The binder covers a patch of its target, a bacterial VOC family protein, where a largely nonpolar helical stretch lies beside loops and a strand bearing charged side chains. Every structure and outcome here is a computed estimate, and none has been measured.

Target sequence: MEIRGLCPLLGVFDMPRSVRFYCDNLGFEIHQRSATYAVEDGVELFHWAWLRRDDAELMLNTAYDEGQRPDLENLMRVAAHQDTTLYLACPDVDGAYEELKAKGVSCEPPQTAWYGMRQLSMRDPDGFGVVLQWRAE

Starting binder: DGKLRFIETLEDDENVKIFHYRYEDDDSTTDIYVLILPLGDGYVRVIIIYDIEDDNGNFNRDIKTYRLREEDLFQ

Structure prediction before any mutation:
Amino acid sequence: MEIRGLCPLLGVFDMPRSVRFYCDNLGFEIHQRSATYAVEDGVELFHWAWLRRDDAELMLNTAYDEGQRPDLENLMRVAAHQDTTLYLACPDVDGAYEELKAKGVSCEPPQTAWYGMRQLSMRDPDGFGVVLQWRAE
Amino acid sequence: DGKLRFIETLEDDENVKIFHYRYEDDDSTTDIYVLILPLGDGYVRVIIIYDIEDDNGNFNRDIKTYRLREEDLFQ
């Protein structure tokens, strides 16, 4: 058996919010997405996106069926995702932190883990962990 | 320079407590959701969600997560 990659599919409550996090903040690009089903306040709405940056990729899908988006976000979903973390290989972790600060993204400074990895830790808008890391020098 | 106020309790049962606060300063409004989930053996998970809206209508969300002993919640 040969397995040649990993591409997680994350359930999201608000696609534009998640696209801003992964694309605007973290520099992913939309490789493919589903068709626009609506436009609200000048923002195109779609249910699915495939995001890529260098060798990293993930997919986003709305956590509800078309026409069934709840009025209130279920914060228990956000809490439930706290035990799921994506680790992204990022050679210049401290440079990434300065870039995010310049964009106005609030995140704690990088820390060096006891096992020798420099890590910048954050949460995406749906509570999934996102850690940019590289070996400490 | 900001003002913090309690808005409401969203959930309060044996499985979860969720409190909603709002913080306003001259440049932004932040809705703050504090989730407290029991983990057993005297521990809780505390999740704080900051939903920040600036004067231009831009939204940003920040989430902090802590694993605490129940006795430390009142420190």

At the start, binder V16, Y33, L35, L37, I47 and I49 cover the target's helical residues L75, M76, V78 and A79. The binder's fifth strand adds polar links: R61 and K64 form salt bridges with target E73 and E108, and T65 hydrogen-bonds to target Q82. All replacements are made in the binder, each time on the best design so far.

## Mutant 1: strands two and four

Problem: What is the predicted binding outcome of R22→E + R45→K + I47→V?

Solution: No meaningful shift. Binder position 22 stays clear of the target with either charge. The shorter V47 keeps target A79 but loses Q82, which K45 now reaches. Elsewhere, binder L35 gains target M76 while L37 loses A79. These trades may simply cancel, and the starting design is kept.

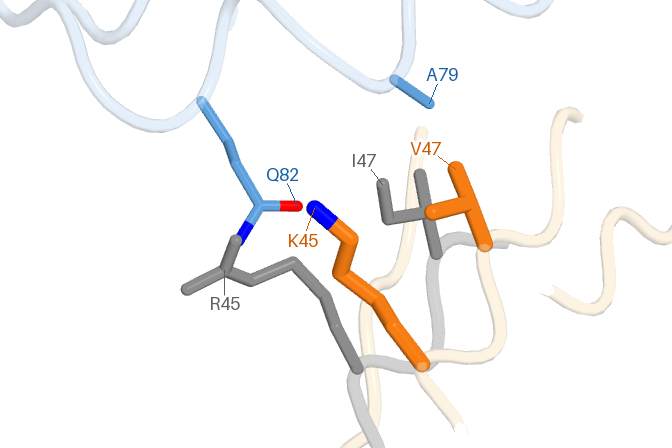
I47→V and R45→K beside target A79 and Q82, with old side chains gray, new ones orange and target residues blue. Dashes in these pictures mark polar contacts in a single prediction; the discussion ignores those that don't recur across predictions.

## Mutant 2: the first residue and strand five

Problem: Would D1→S + F59→Q be expected to raise or lower binding?

Solution: Raise it, most likely. Binder position 1, in a loop, has no lasting contact before or after, and Q59 only grazes target R20, as the phenylalanine did. The contacts do not explain the gain, and neither replacement can be credited alone. Both are carried forward in the new best design so far.

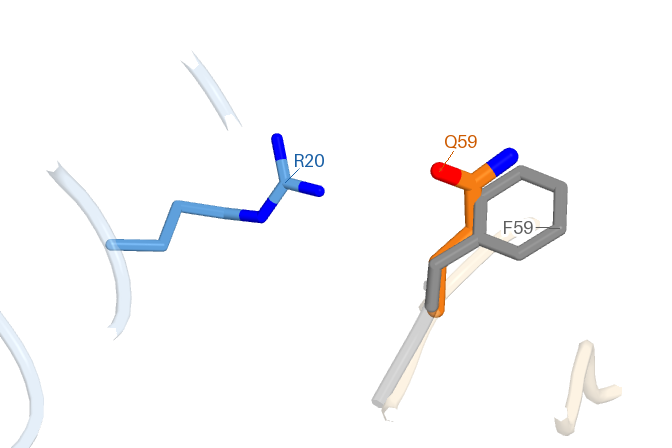
F59→Q near target R20.

## Mutant 3: positions 13 and 60

Problem: In the model, does D13→T + N60→S tighten or loosen the complex?

Solution: Neither; the modelled complex is about as stable as before. Binder position 13 in the first strand and position 60 in the fifth make no persistent contact with either side chain, which probably explains the indifference. Mutant 2 stays.

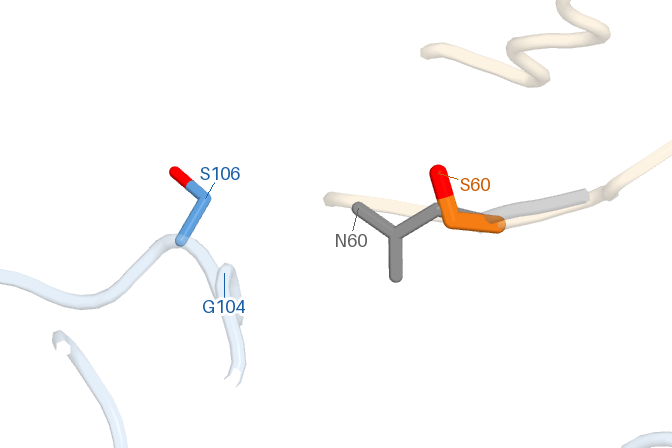
N60→S with target G104 and S106.

## Mutant 4: positions 9 and 60

Problem: Would T9→I + N60→S make the binder better?

Solution: Probably not; predicted binding looks unchanged. Isoleucine adds nonpolar surface to the binder's first strand, but it finds no target partner to bury it against. Binder S60 again forms no lasting contact. Neither replacement is kept.

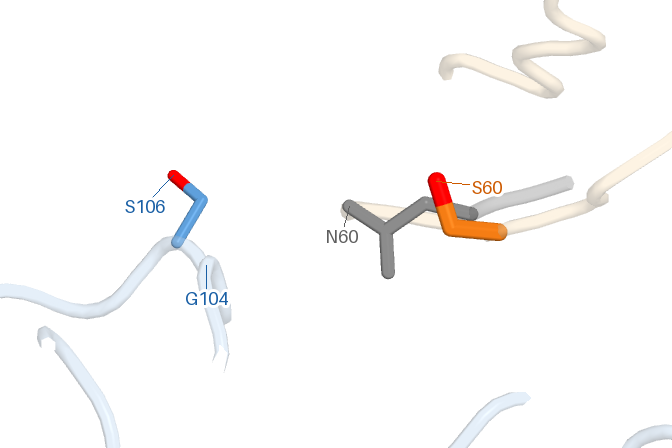
N60→S shown alongside target G104 and S106.

## Mutant 5: two aliphatic side chains

Problem: Is predicted binding preserved, improved or reduced following L37→I + I49→V?

Solution: Preserved. Binder L37 rests against target A79, and I49 against target V78. Their replacements only brush the same partners. Both remain nonpolar and similar in size, which may be why the looser fit is tolerated. Mutant 2 remains the best design so far.

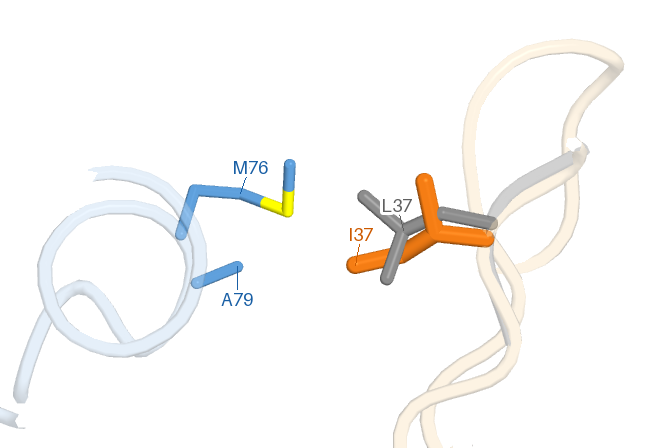
L37→I beside target M76 and A79.

## Mutant 6: moving a lysine

Problem: What does the model predict for L37→K + K64→Q?

Solution: A reduction in binding. Binder K37 lies against target M76 instead of A79, bringing a charge to a nonpolar patch. Neutral Q64 loses the salt bridge to target E108, and binder D62 loses its hydrogen bond to target S106. Binder I18 gains contact with M76, apparently too little to compensate. Either replacement could be responsible, and both are dropped.

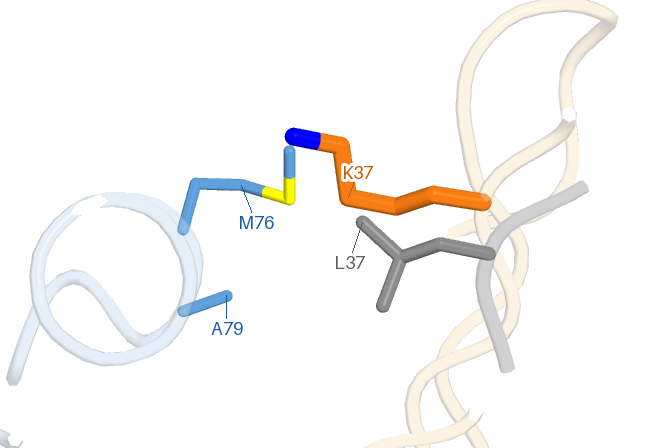
L37→K beside target M76 and A79.

## Mutant 7: three rings in strand five

Problem: Should N60→H + R61→Y + I63→F raise or lower predicted binding?

Solution: Lower it, most likely by a wide margin. The model can no longer place the binder reliably, so only the old contacts offer clues. Binder R61 pairs with target E73, lies against P125 and hydrogen-bonds to its backbone, despite the like charge of target R17 nearby. Tyrosine cannot supply that salt bridge. Phenylalanine may also crowd the spot where binder I63 meets target R123, while N60 has no steady contact to lose. The three effects cannot be separated, and mutant 2 stays.

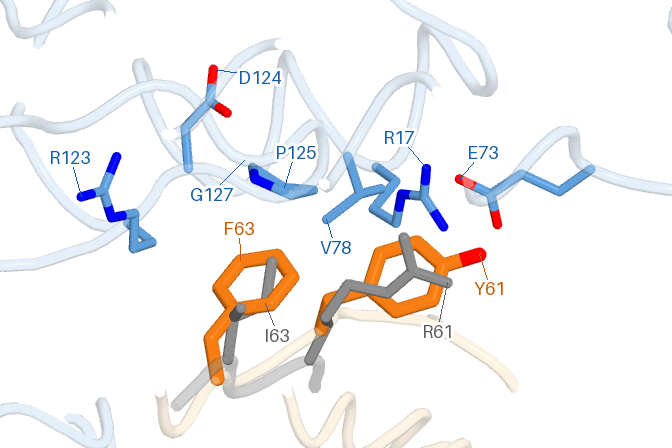
R61→Y and I63→F, laid onto the earlier design's pose, with target R17, E73, R123 and P125.

## Mutant 8: three small side chains

Problem: Does I49→T + D62→A + K64→S tighten or loosen the modelled complex?

Solution: It loosens it greatly, leaving no trustworthy arrangement. Threonine brings a hydroxyl to where binder I49 meets nonpolar target V78. Alanine cannot make binder D62's side-chain hydrogen bond to target S106, and serine cannot replace K64's salt bridge to target E108. Disturbing all these at once is plausibly too much. The mutant is discarded.

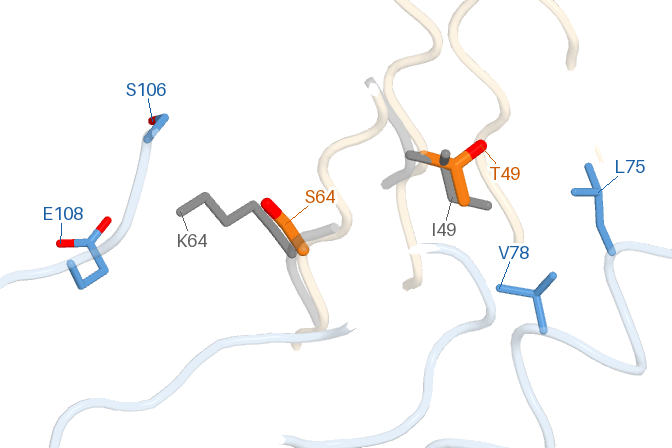
I49→T and K64→S with target L75, V78, S106 and E108.

## Mutant 9: aromatics facing the helix

Problem: Would L35→Y + I49→F improve the binder?

Solution: Probably not; predicted binding looks far worse, and the binder's position becomes uncertain. Binder L35 and I49 normally sit against target L75 and V78. Since valine is tolerated at 49, a reasonable inference is that this snug surface accepts a little less bulk more readily than added rings, though either ring could be the cause. Mutant 2 is kept.

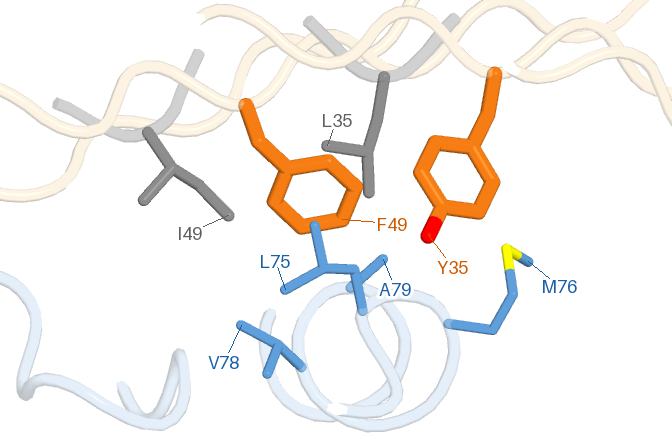
I49→F and L35→Y facing target L75, M76, V78 and A79.

## Mutant 10: a valine and a glutamate

Problem: Does I49→V + Q59→E preserve, improve or reduce computed binding?

Solution: It preserves it. As in mutant 5, binder V49 keeps only a light touch on target V78. Glutamate could in principle pair with target R20, but binder E59 merely skims it, as glutamine does, and forms no salt bridge. The best design so far is unchanged.

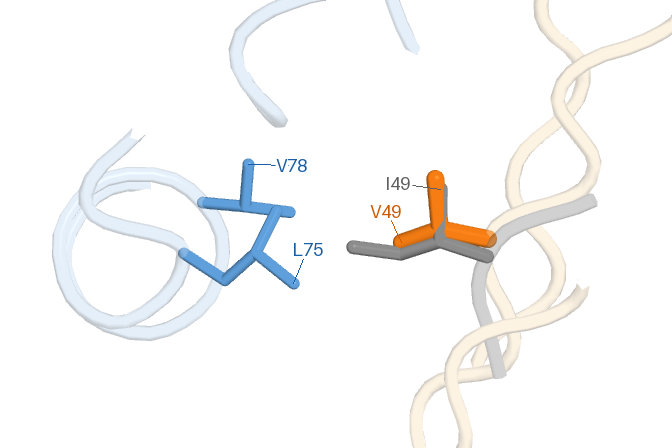
I49→V near target L75 and V78.

## Mutant 11: positions 18 and 61

Problem: What is the expected binding outcome of I18→T + R61→Y?

Solution: A large reduction, with no dependable placement of the binder. Binder I18 only brushes target L75 and M76, whereas R61 holds both target E73 and the P125 backbone. Mutant 7 shares R61→Y and fares similarly, making loss of the arginine the likelier cause, although it is never tested alone. Mutant 2 stays.

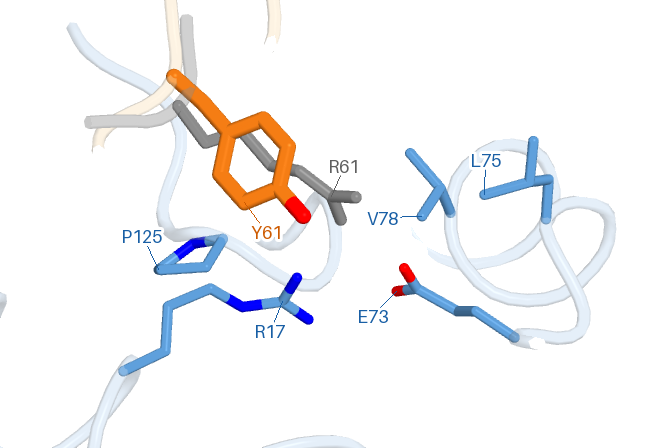
R61→Y, laid onto the earlier design's pose, among target R17, E73, L75, V78 and P125.

## Mutant 12: positions 58 to 60

Problem: Would N58→Q + Q59→F + N60→S be expected to raise or lower binding?

Solution: Raise it, most likely. This stretch of the binder, previously just grazing target R20, now engages along its length. Q58, one carbon longer than asparagine, hydrogen-bonds to target N25 and the K103 backbone and lies against G104 and V105. F59 settles against target R17 and P125, and S60 hydrogen-bonds to the backbone of target S106.

Elsewhere, binder I52 gains target S106 and R61 gains V78, while D51 comes close to the like-charged target E73. Binder V16, L37 and I47 lose their hold on target M76, A79 and Q82, respectively. F59 makes no such contacts in the starting design, nor S60 in mutants 3 and 4, so the gain seems to depend on the combination. All three are carried forward.

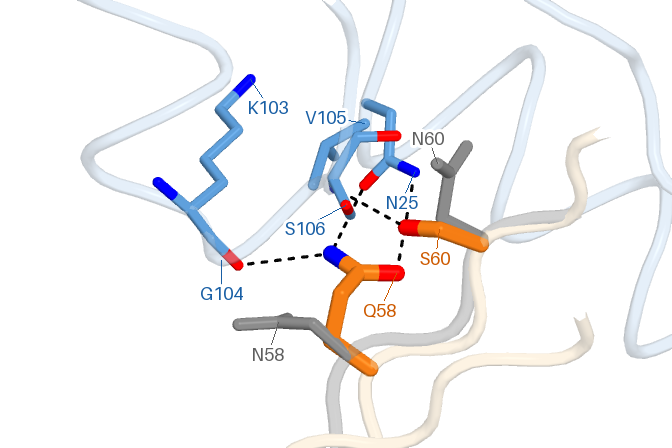
N58→Q and N60→S, with the old binder laid onto the new pose, beside target N25, K103, G104, V105 and S106.

## Mutant 13: positions 16 and 63

Problem: In the model, does V16→F + I63→S tighten or loosen the complex?

Solution: It loosens it greatly. Binder F16 meets target M76 more fully than valine does. However, binder I63 nestles among target V78, Q82 and R123, and serine keeps only a faint contact with R123. The binder shifts: its I18 and I47 gain contacts, while L37, I49 and I52 lose target M76, L75 and S106. An emptied space at 63 is a plausible cause, though the new ring may contribute. Mutant 12 stays.

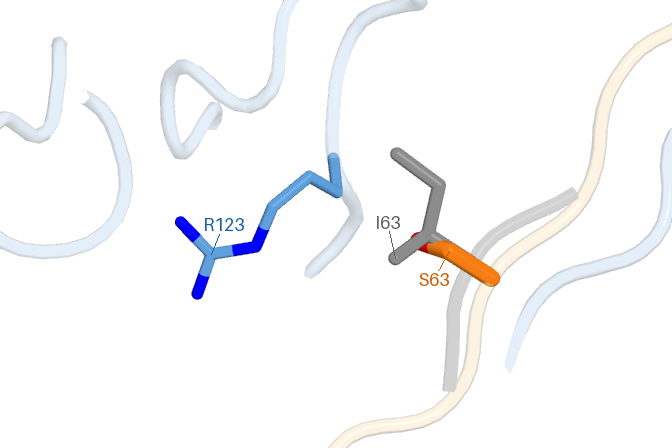
I63→S near target R123, with the old binder laid onto the new pose.

## Mutant 14: two isoleucines

Problem: Would I18→V + I63→S make the binder better?

Solution: Probably not; predicted binding looks far worse. Binder V18 gives up only a marginal contact with target L75. S63 hydrogen-bonds to target Q82 but loses the isoleucine's close fit, and binder Q58 and I52 let go of target N25 and S106. Together with mutant 13, this suggests that nonpolar bulk at 63 is worth more than a hydrogen bond. Neither replacement is kept.

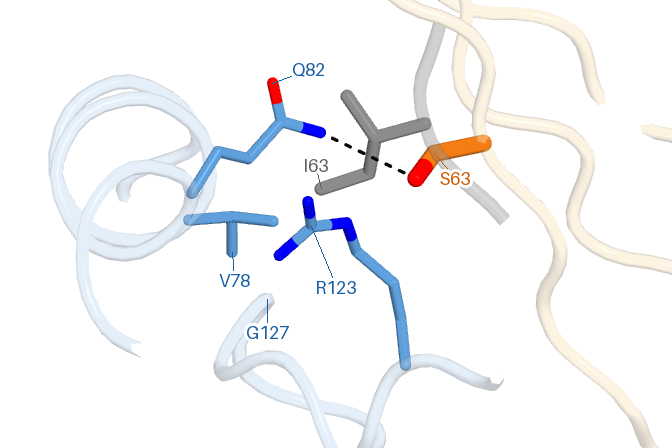
I63→S among target V78, Q82, R123 and G127.

## Mutant 15: within strand four

Problem: Is predicted binding preserved, improved or reduced following I47→V + D51→S?

Solution: Improved. Binder D51 sits near target E73, where the two negative charges should repel; neutral S51 just brushes it. V47 trades firm contact with target A79 for light contact with A79 and Q82. Binder L10 gains target L72 and R61 gains R123, while I52 loses S106 and Q58 loses V105. Since I47→V brings no gain in mutant 1, relief of repulsion is the likelier explanation, though it is not isolated. Both replacements are carried forward.

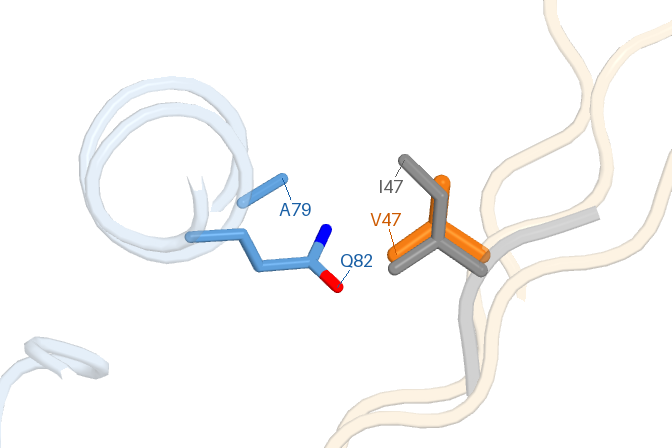
I47→V beside target A79 and Q82.

## Mutant 16: positions 33 and 65

Problem: What binding outcome is computed for Y33→I + T65→H?

Solution: A large reduction. Binder Y33 spans target L72 and L75, but isoleucine reaches only L75. Binder L10 also loses L72, and L35 and I49 lose L75. H65 keeps the hydrogen bond to target Q82 and adds contact with it. Binder Q58 and I63 gain target V105 and G127, but D62 approaches the like-charged E108. The thinner cover over the two leucines points toward the missing tyrosine, without clearing the histidine. Both replacements are dropped.

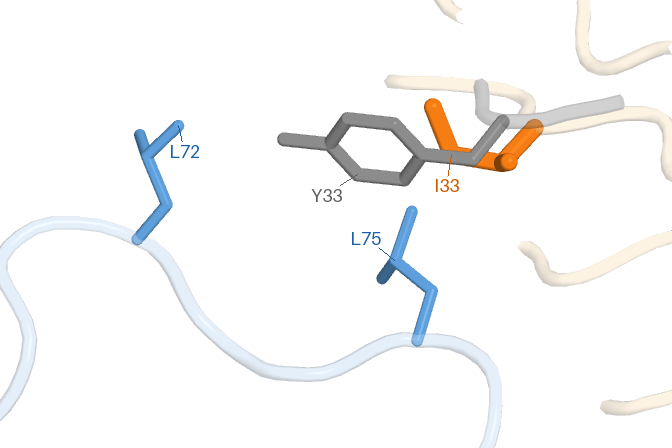
Y33→I beside target L72 and L75.

## What the predictions favor

The best design overall is mutant 15, which differs from the start by D1→S + I47→V + D51→S + N58→Q + N60→S, with F59 restored. It is predicted to bind far better than the start, through a confidently modelled interface.

Final binder: SGKLRFIETLEDDENVKIFHYRYEDDDSTTDIYVLILPLGDGYVRVVIIYSIEDDNGQFSRDIKTYRLREEDLFQ

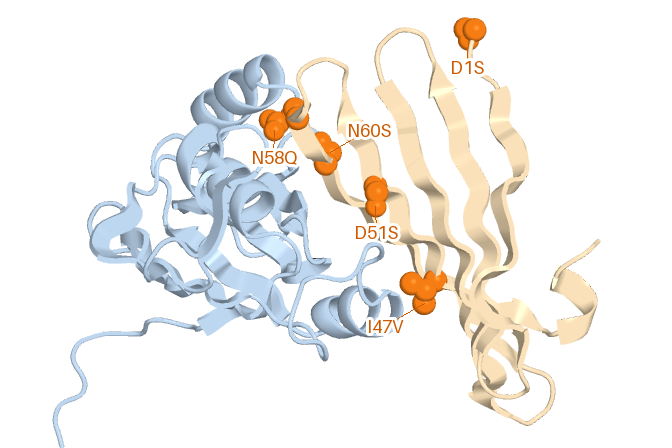
The whole final complex, with the target pale blue, the binder pale orange and side chains that differ from the start as orange spheres.

The predictions favor a fitted nonpolar cover over target L72, L75, M76, V78 and A79: a broad ring at binder position 33 and aliphatic side chains at 10, 35, 37 and 49. Along the fifth strand, they favor Q58 and S60 hydrogen-bonding to target N25 and the backbones of K103 and S106, with F59 between them against R17 and P125. Binder position 61 appears to need arginine for target E73 and P125, position 63 a branched nonpolar residue for V78, Q82 and R123, and position 65 a hydrogen-bonding partner for Q82.

Most of these preferences are inferred from combined replacements. With that caution, the predictions argue against an acid at binder position 51, lysine at 37 paired with loss of K64, rings at 35 and 49 together, tyrosine at 61, serine at 63, and stripping the polar side chains at 62 and 64 while making 49 polar.